The binder, a nanobody, covered a surface of a Bacillaceae glutaredoxin family protein where helices met strands. The helices presented leucine and methionine side chains near charged residues, and the strands added aliphatic residues and a tyrosine.

Target sequence: MKEIMFYTRTQCPLCLKAKEALLIVQRDMQVSIKEIDIHSSDQLVERFGLMIPVVEYEGKVLQYGQIDPLKLQNQLK

Starting nanobody: EVQLVESGGGLVEAGGSLRLSCVASGLIIENYILAWFRQVPGQEREFVSHINPEDGYTYYADSVKGRFTISRDNAKNAMYLQMNELKPDDTAVYYCAAKRVIEEGGYITPKPMFWGQGTQVTVSS

Modelled complex:
């Protein structure tokens, strides 16, 4: 099962929309989602803090900011 | 060489206002996510606000929403932070930062941040 990394924060409207997009992908594909709050690490805040939400798979950033579920399904196939 | 230079800090009474400026050289701010962070001695840096390149979409930390406004002037290669209704809890060193994200050939590469030197803001009660 493919594991998608999802970097978020609290009180983030784009992050809520991104979570909805990931749930759409998960309904159509066998994927697991690992949510990581970037405030759990200074290094994550430095790397991703101005980009969130971030969707990463196998060490590669696939999308950030506004997440498109159809594009993401194609990137994961 | 990239330089980000903050100015406009100082001492102000609670309820007052300050406007911070960040002037960039060695980069074109239109291509960068521009941000303000702040740090109180003995604490970790705290995100304050950022503005995205091209579309100008803005984000604010909850602690400053409604009181602070980030803006930019591409012609002056400068970014600003208007701080209204200042509180003692806003006392900190304020840093400007710039970050680029490169999208080429289906790859997204986050680049390291550039940082300014900081400007002190002190809010007395």
């Amino acid at each position: 099962m493919k594991e998608i990394m999802f970097y978020t924060r609290t009180q983030c409207p784009l992050c809520l929309k991104a979570k909805e997009a990931l749930l759409i992908v998960q309904r159509d594909m066998q994927v697991s989602i690992k949510e990581i709050d970037i405030h759990s690490s200074d290094q994550l805040v430095e790397r991703f803090g101005l980009m969130i939400p971030v969707v990463e798979y196998e060490g590669k950033v696939l999308q950030y900011g506004q997440i498109d579920p159809l594009k993401l399904q194609n990137q994961l196939k | 060489e990239v330089q980000l230079v903050e100015s406009g800090g100082g001492l102000v009474e609670a309820g007052g206002s300050l406007r911070l400026s960040c002037v960039a050289s060695g980069l074109i701010i239109e291509n960068y996510i521009l941000a303000w962070f702040r740090q109180v001695p003995g604490q970790e840096r705290e995100f304050v606000s950022h503005i995205n390149p091209e579309d100008g979409y803005t984000y604010y930390a909850d602690s400053v929403k409604g009181r602070f406004t980030i803006s930019r002037d591409n012609a002056k290669n400068a970014m600003y932070l208007q701080m209204n209704e200042l509180k003692p809890d806003d006392t900190a060193v304020y840093y400007c930062a710039a970050k680029r994200v490169i999208e080429e050939g289906g790859y997204i590469t986050p680049k390291p941040m550039f940082w300014g030197q900081g400007t002190q803001v002190t809010v007395s009660s």

All structures, and the direction of every change in binding, came from computation and were not checked experimentally. Residues were numbered sequentially along each chain rather than by an antibody scheme. Each trial made substitutions in the baseline, the best nanobody up to that point.

At the start, binder Ile33, Ala35, Phe37, Phe47, His50, Lys99 and Met113 surrounded target Leu50, while the binder's CDR3 loop extended over target Met51 to the strand bearing Tyr64.

Trial 1, p.Lys99Leu + p.Met113Gln, was predicted to impair binding. Both original CDR3 residues had touched target Leu50, and the lysine had also hydrogen-bonded to the backbone of target Arg47. A leucine side chain cannot make that bond, but the variant could not be placed reliably, so the cause remained uncertain.

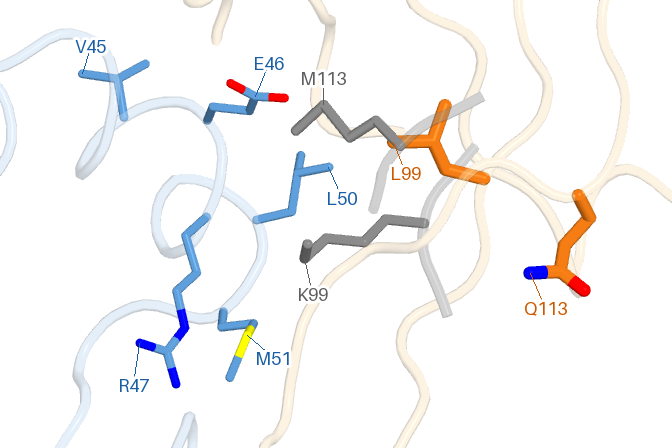
Substitutions p.Lys99Leu + p.Met113Gln near target Arg47, Leu50 and Met51, with old side chains gray, new ones orange and target residues blue. Here and below, any dashes link polar atoms that lie close in one sampled model; some don't hold up in repeat predictions, and the text doesn't count them.

In trial 2, p.Val101Ile + p.Pro112Leu + p.Met113Thr, predicted affinity fell sharply. In CDR3, Val101 had rested on target Met51 and Tyr64, and Met113 on target Leu50, while Pro112 had no stable contact. No dependable pose emerged; a shorter side chain at 113 or the loss of proline's rigidity may have contributed.

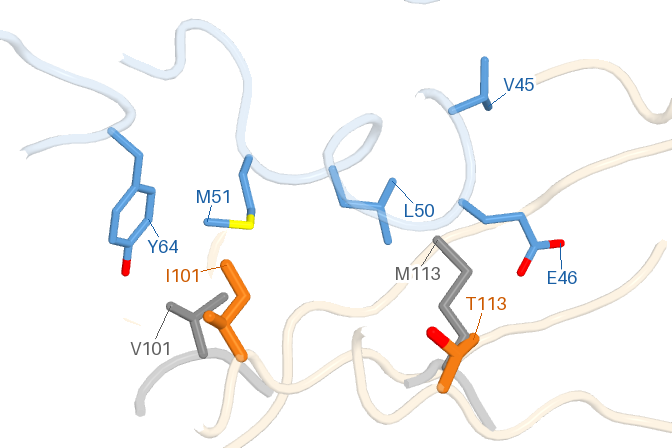
Substitutions p.Val101Ile + p.Met113Thr, overlaid on the baseline pose, with target Leu50, Met51 and Tyr64.

Trial 3, p.His50Lys + p.Tyr57Ile + p.Lys99Met, left predicted binding essentially unchanged and was not retained. In CDR2, Lys50 gained a hydrogen bond to the backbone of target Leu50, while Ile57 lost the tyrosine's contact with target Leu14. Binder Met99 kept the lysine's packing without its hydrogen bond, and framework Phe47 left target Leu50. The gain and losses may have offset each other.

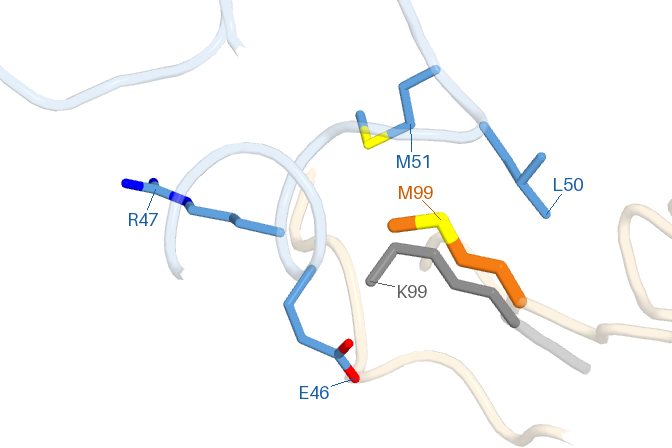
Substitution p.Lys99Met beside target Arg47, Leu50 and Met51.

With p.Ile29Val + p.Asn52Gly + p.Pro112Tyr in trial 4, the modelled interaction got weaker. Of the replaced residues, one in each CDR, only Asn52 had even grazed target Leu50. The old contacts did not explain the result, and the new ones were uncertain.

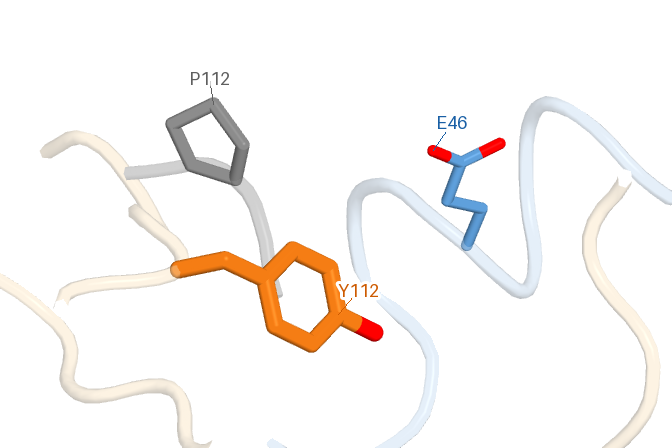
Substitution p.Pro112Tyr with target Glu46.

Trial 5, p.Glu103Pro + p.Tyr107Asp + p.Pro110Tyr, was predicted to impair binding severely. In CDR3, Glu103 had hydrogen-bonded to target Tyr64, Tyr107 had lain against target Lys60, and Pro110 against target Met51. Adding one proline and removing another may have reshaped the loop, although no trustworthy pose was available to show it.

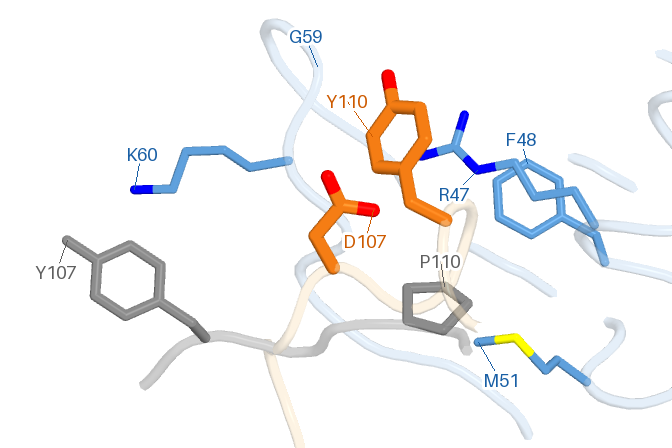
Substitutions p.Tyr107Asp + p.Pro110Tyr, overlaid on the baseline pose, with target Phe48, Met51 and Lys60.

In trial 6, p.His50Arg + p.Asn52Glu, predicted affinity rose, and this CDR2 pair entered the baseline. Where histidine had only packed against target Leu50, Arg50 hydrogen-bonded to the backbone of target Leu50 and Ile52 and lay along target Leu50 and Met51. Arginine's length and several donor groups plausibly suited these backbone carbonyls. Binder Glu52 took over from Glu103 as hydrogen-bond partner to target Tyr64. Binder Ile33 also reached that tyrosine and Tyr107 reached target Leu62, while binder Phe47 lost its contact.

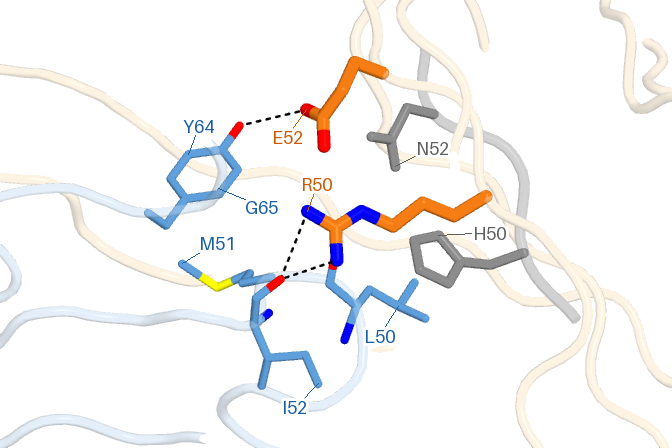
Substitutions p.His50Arg + p.Asn52Glu with target Leu50, Met51, Ile52 and Tyr64.

Trial 7, p.Ile33Gln + p.Ala35Ser + p.Glu103Gln, made the modelled interaction much weaker. CDR1 residues Ile33 and Ala35 had both contacted target Leu50, whereas binder Glu103 no longer had a steady partner. The variant's placement was unresolved, but polar groups probably suited the surroundings of that leucine poorly.

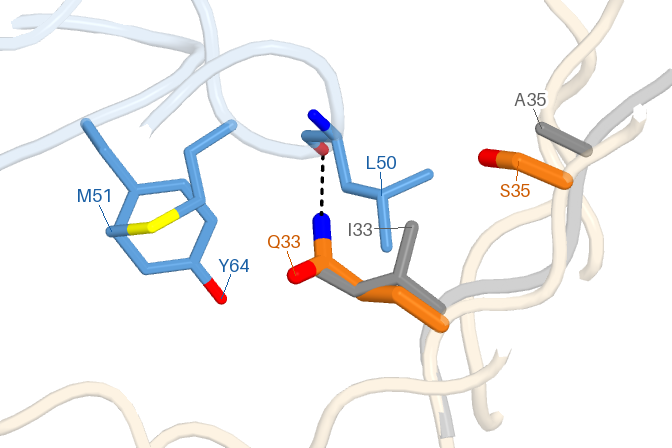
Substitutions p.Ile33Gln + p.Ala35Ser near target Leu50, Met51 and Tyr64.

After p.Arg50Ile + p.Lys99Met in trial 8, predicted affinity fell steeply. Both new side chains still touched target Leu50, but the hydrogen bonds to the target backbone at Glu46, Arg47, Leu50 and Ile52 disappeared, as did the bond from binder Glu52 to target Tyr64. Hydrophobic contact alone appeared insufficient at this pair of positions.

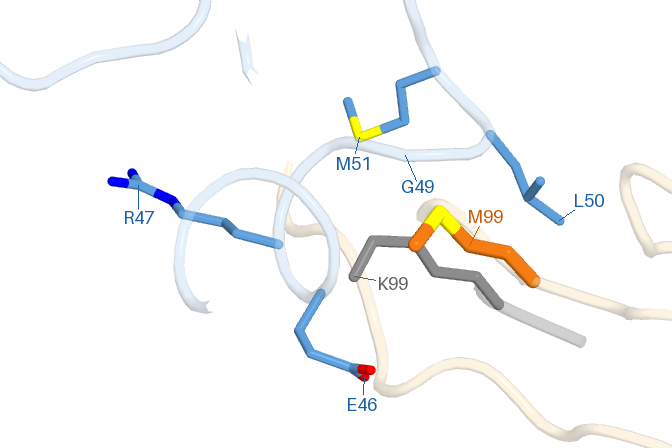
Substitution p.Lys99Met with target Glu46, Arg47, Leu50 and Met51.

Trial 9, p.Glu54Arg + p.Met113Leu, was predicted to improve binding and became the baseline. Leu113 in CDR3 preserved the methionine's packing against target Glu46 and Leu50, and its backbone gained a hydrogen bond to that glutamate. CDR2 position 54 made no lasting contact before or after. The new bond offered one explanation, but an effect of the charge reversal could not be excluded.

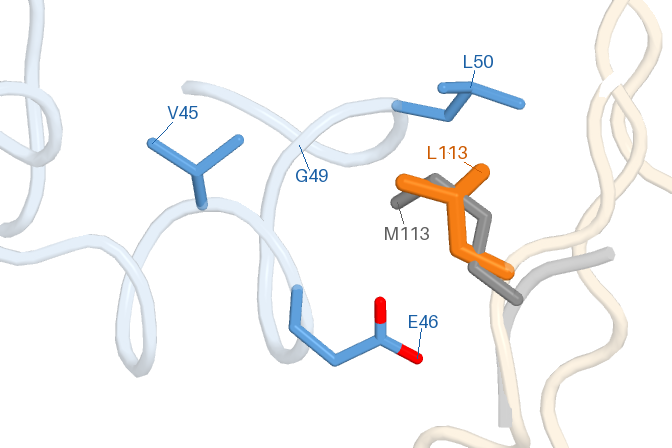
Substitution p.Met113Leu beside target Glu46 and Leu50.

In trial 10, p.Tyr32His + p.Val101Phe + p.Thr109Ile, the modelled interaction got stronger, and all three substitutions were carried forward. Like the valine, Phe101 contacted target Met51 and Tyr64, and its aromatic ring may have covered them more fully. Positions 32 in CDR1 and 109 in CDR3 remained without stable contacts, though indirect effects were possible. Binder Ile33 gained target Met51, Arg50 stopped packing against target Leu50, and binder Tyr59 replaced Tyr57 in hydrogen-bonding to target Gln66.

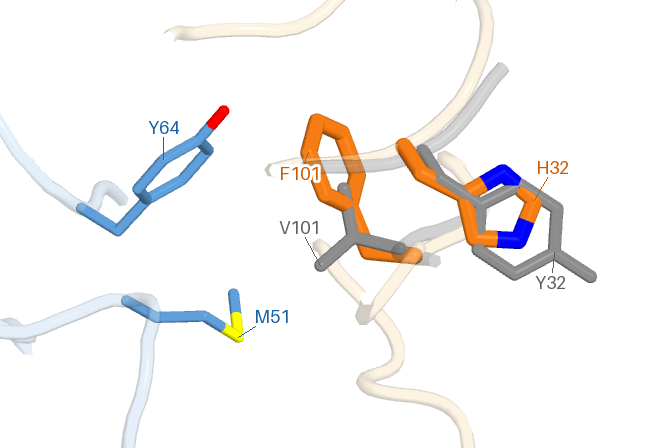
Substitutions p.Tyr32His + p.Val101Phe with target Met51 and Tyr64.

Trial 11, p.Arg50Gly + p.Pro110Val, brought a large fall in predicted affinity. Glycine removed the side chain that had bonded to the target backbone, and valine replaced a proline nestled among target Arg47, Phe48, Met51 and Val61. Either could have mattered, and the modelled complex was too uncertain to interpret.

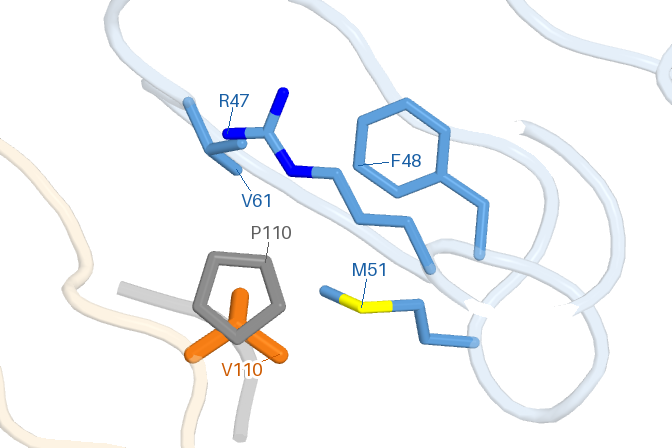
Substitution p.Pro110Val with target Arg47, Phe48, Met51 and Val61.

Trial 12, p.Arg50His + p.Phe101Val, restored two starting residues and was predicted to impair binding greatly. His50 made no steady contact in place of the arginine's hydrogen bonds. Val101 still touched target Met51 and Tyr64, but binder Ile33 and Glu52 both lost hold of that tyrosine, suggesting a wider loosening.

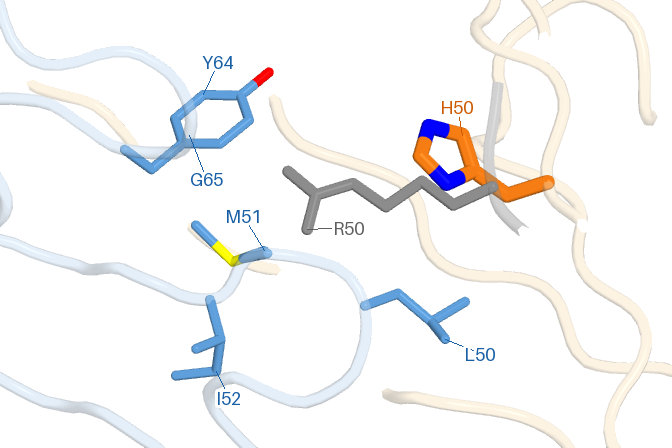
Substitution p.Arg50His near target Leu50, Ile52 and Tyr64.

With p.Arg50His + p.Phe101Ile in trial 13, the modelled interaction again got far weaker. Ile101 kept the phenylalanine's partners, while His50 again failed to engage, pointing to the lost arginine as a likely shared cause. Binder Tyr59 also traded its bond to target Gln66 for contact with target Pro13, and binder Pro110 left target Val61.

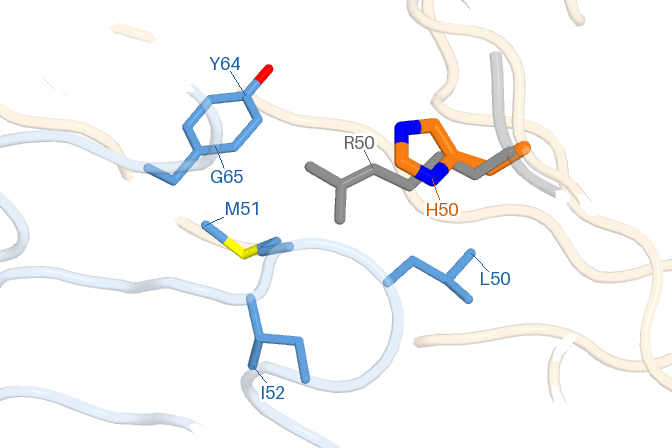
Substitution p.Arg50His with target Leu50, Met51 and Ile52.

In trial 14, p.Tyr57Ser + p.Ala97Asp, predicted affinity fell markedly. Ser57 in CDR2 lost the tyrosine's contact with target Gln66. Asp97, at the base of CDR3, touched target Leu50 as alanine had, but holding a carboxylate against a nonpolar side chain probably carried a desolvation cost.

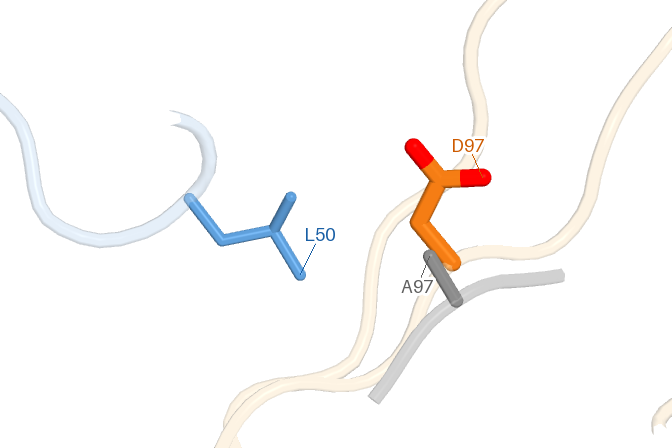
Substitution p.Ala97Asp beside target Leu50.

Trial 15, p.Ala35Leu + p.Phe101Asn, was predicted to impair binding severely. No reliable arrangement was obtained. Leucine may have crowded the space where binder Ala35 met target Leu50, and asparagine would have offered target Met51 and Tyr64 little nonpolar surface.

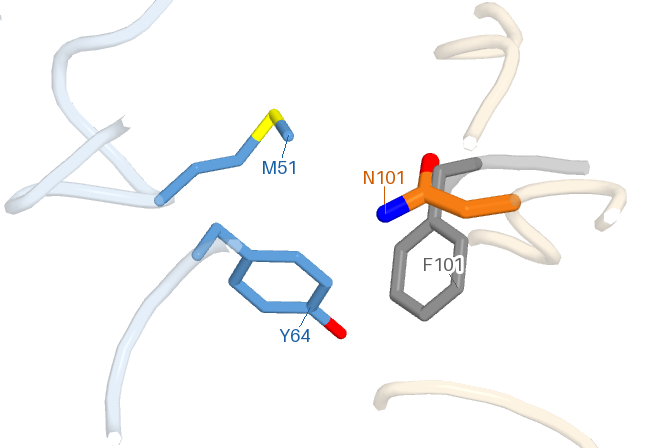
Substitution p.Phe101Asn with target Met51 and Tyr64.

Trial 16, p.Asn31Thr + p.Phe101Ile + p.Lys111Leu, lowered predicted affinity. Positions 31 in CDR1 and 111 in CDR3 had no persistent contacts in either form. Ile101 still met target Met51 and Tyr64, perhaps less extensively than the ring, and the bond to target Gln66 passed back from binder Tyr59 to Tyr57. The decline was smaller than in trial 13, which also carried Ile101, consistent with a benefit from keeping Arg50.

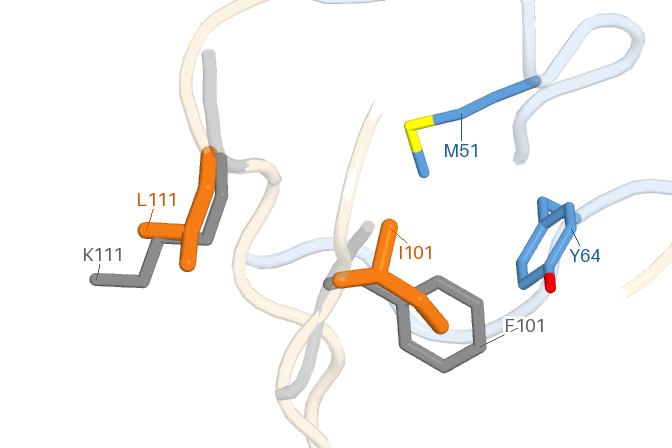
Substitutions p.Phe101Ile + p.Lys111Leu with target Met51 and Tyr64.

After p.Arg50Lys + p.Leu113Asn in trial 17, the modelled interaction got weaker. Lys50 kept the bonds to the target backbone but not the packing against target Met51. Asn113 hydrogen-bonded to target Glu46 but gave up the leucine's packing. Binder Ala97, Lys99 and Phe101 also lost contact with target Leu50, Glu46 and Met51, respectively. Polar bonds apparently did not compensate for the looser fit.

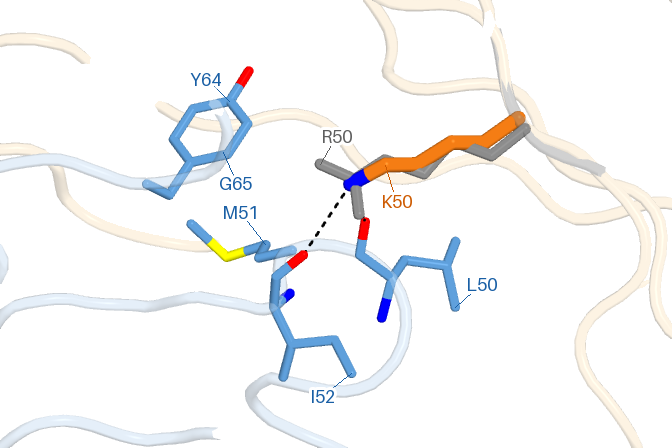
Substitution p.Arg50Lys near target Leu50, Met51 and Ile52.

In trial 18, p.Phe101Met + p.Ile108Leu, predicted affinity fell. Met101 retained the ring's partners. Leu108 in CDR3 kept the main-chain hydrogen bond with target Val61 but no longer touched target Gln63, and binder Pro110 lost target Phe48. Since both substitutions preserved hydrophobicity, side-chain shape seemed to matter.

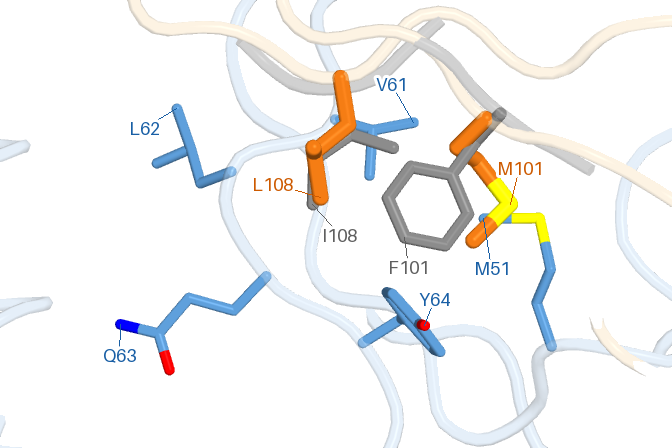
Substitutions p.Phe101Met + p.Ile108Leu with target Met51, Val61, Gln63 and Tyr64.

Trial 19, p.Ala97Gln + p.Phe101Trp + p.Leu113Tyr, made the modelled interaction much weaker. All three CDR3 side chains grew, two where the baseline met target Leu50 and one where it met target Met51 and Tyr64. Overcrowding was plausible, but the new contacts could not be assigned with confidence.

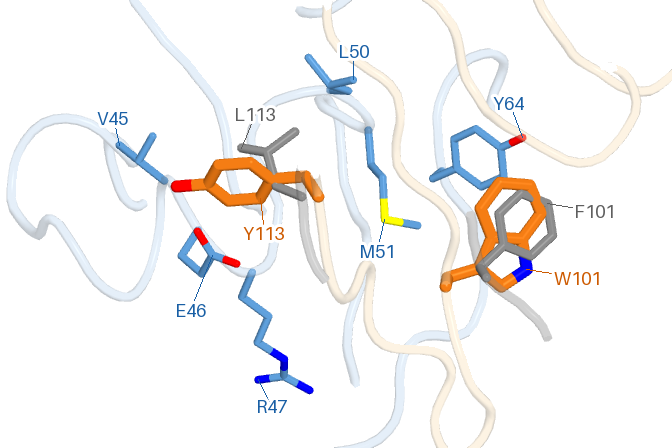
Substitutions p.Phe101Trp + p.Leu113Tyr, overlaid on the baseline pose, with target Glu46, Leu50, Met51 and Tyr64.

The best design was that of trial 10, carrying p.Tyr32His + p.His50Arg + p.Asn52Glu + p.Glu54Arg + p.Val101Phe + p.Thr109Ile + p.Met113Leu. It was predicted to bind far better than the starting nanobody, and its interface was modelled with moderate confidence.

Final nanobody: EVQLVESGGGLVEAGGSLRLSCVASGLIIENHILAWFRQVPGQEREFVSRIEPRDGYTYYADSVKGRFTISRDNAKNAMYLQMNELKPDDTAVYYCAAKRFIEEGGYIIPKPLFWGQGTQVTVSS

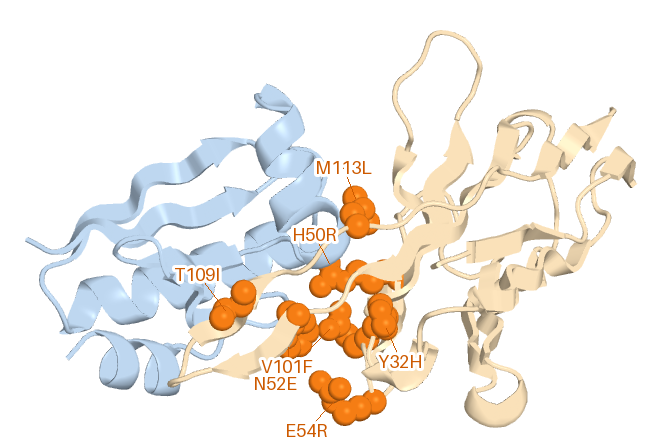
The final complex, with the target pale blue, the binder pale orange and side chains that differ from the start as orange spheres.

Because substitutions were always combined, preferences at single positions remained inferences. The predictions favored a close, nonpolar enclosure for target Leu50, formed by binder Ile33, Phe37 and Leu113, with small alanines at 35 and 97. Beside it they favored long hydrogen-bond donors that reached the target backbone while packing against target Met51, namely binder Arg50 and Lys99. Target Tyr64 was best served by binder Phe101 for packing and Glu52 as a hydrogen-bond acceptor. Binder Tyr107, Ile108 and Pro110 held CDR3 against the target strand and adjoining helix, while Tyr57 and Tyr59 covered target Gln66. The predictions disfavored designs that put polar, charged or bulkier groups into the leucine enclosure, removed the long donor at binder position 50, or replaced binder Phe101 or Pro110.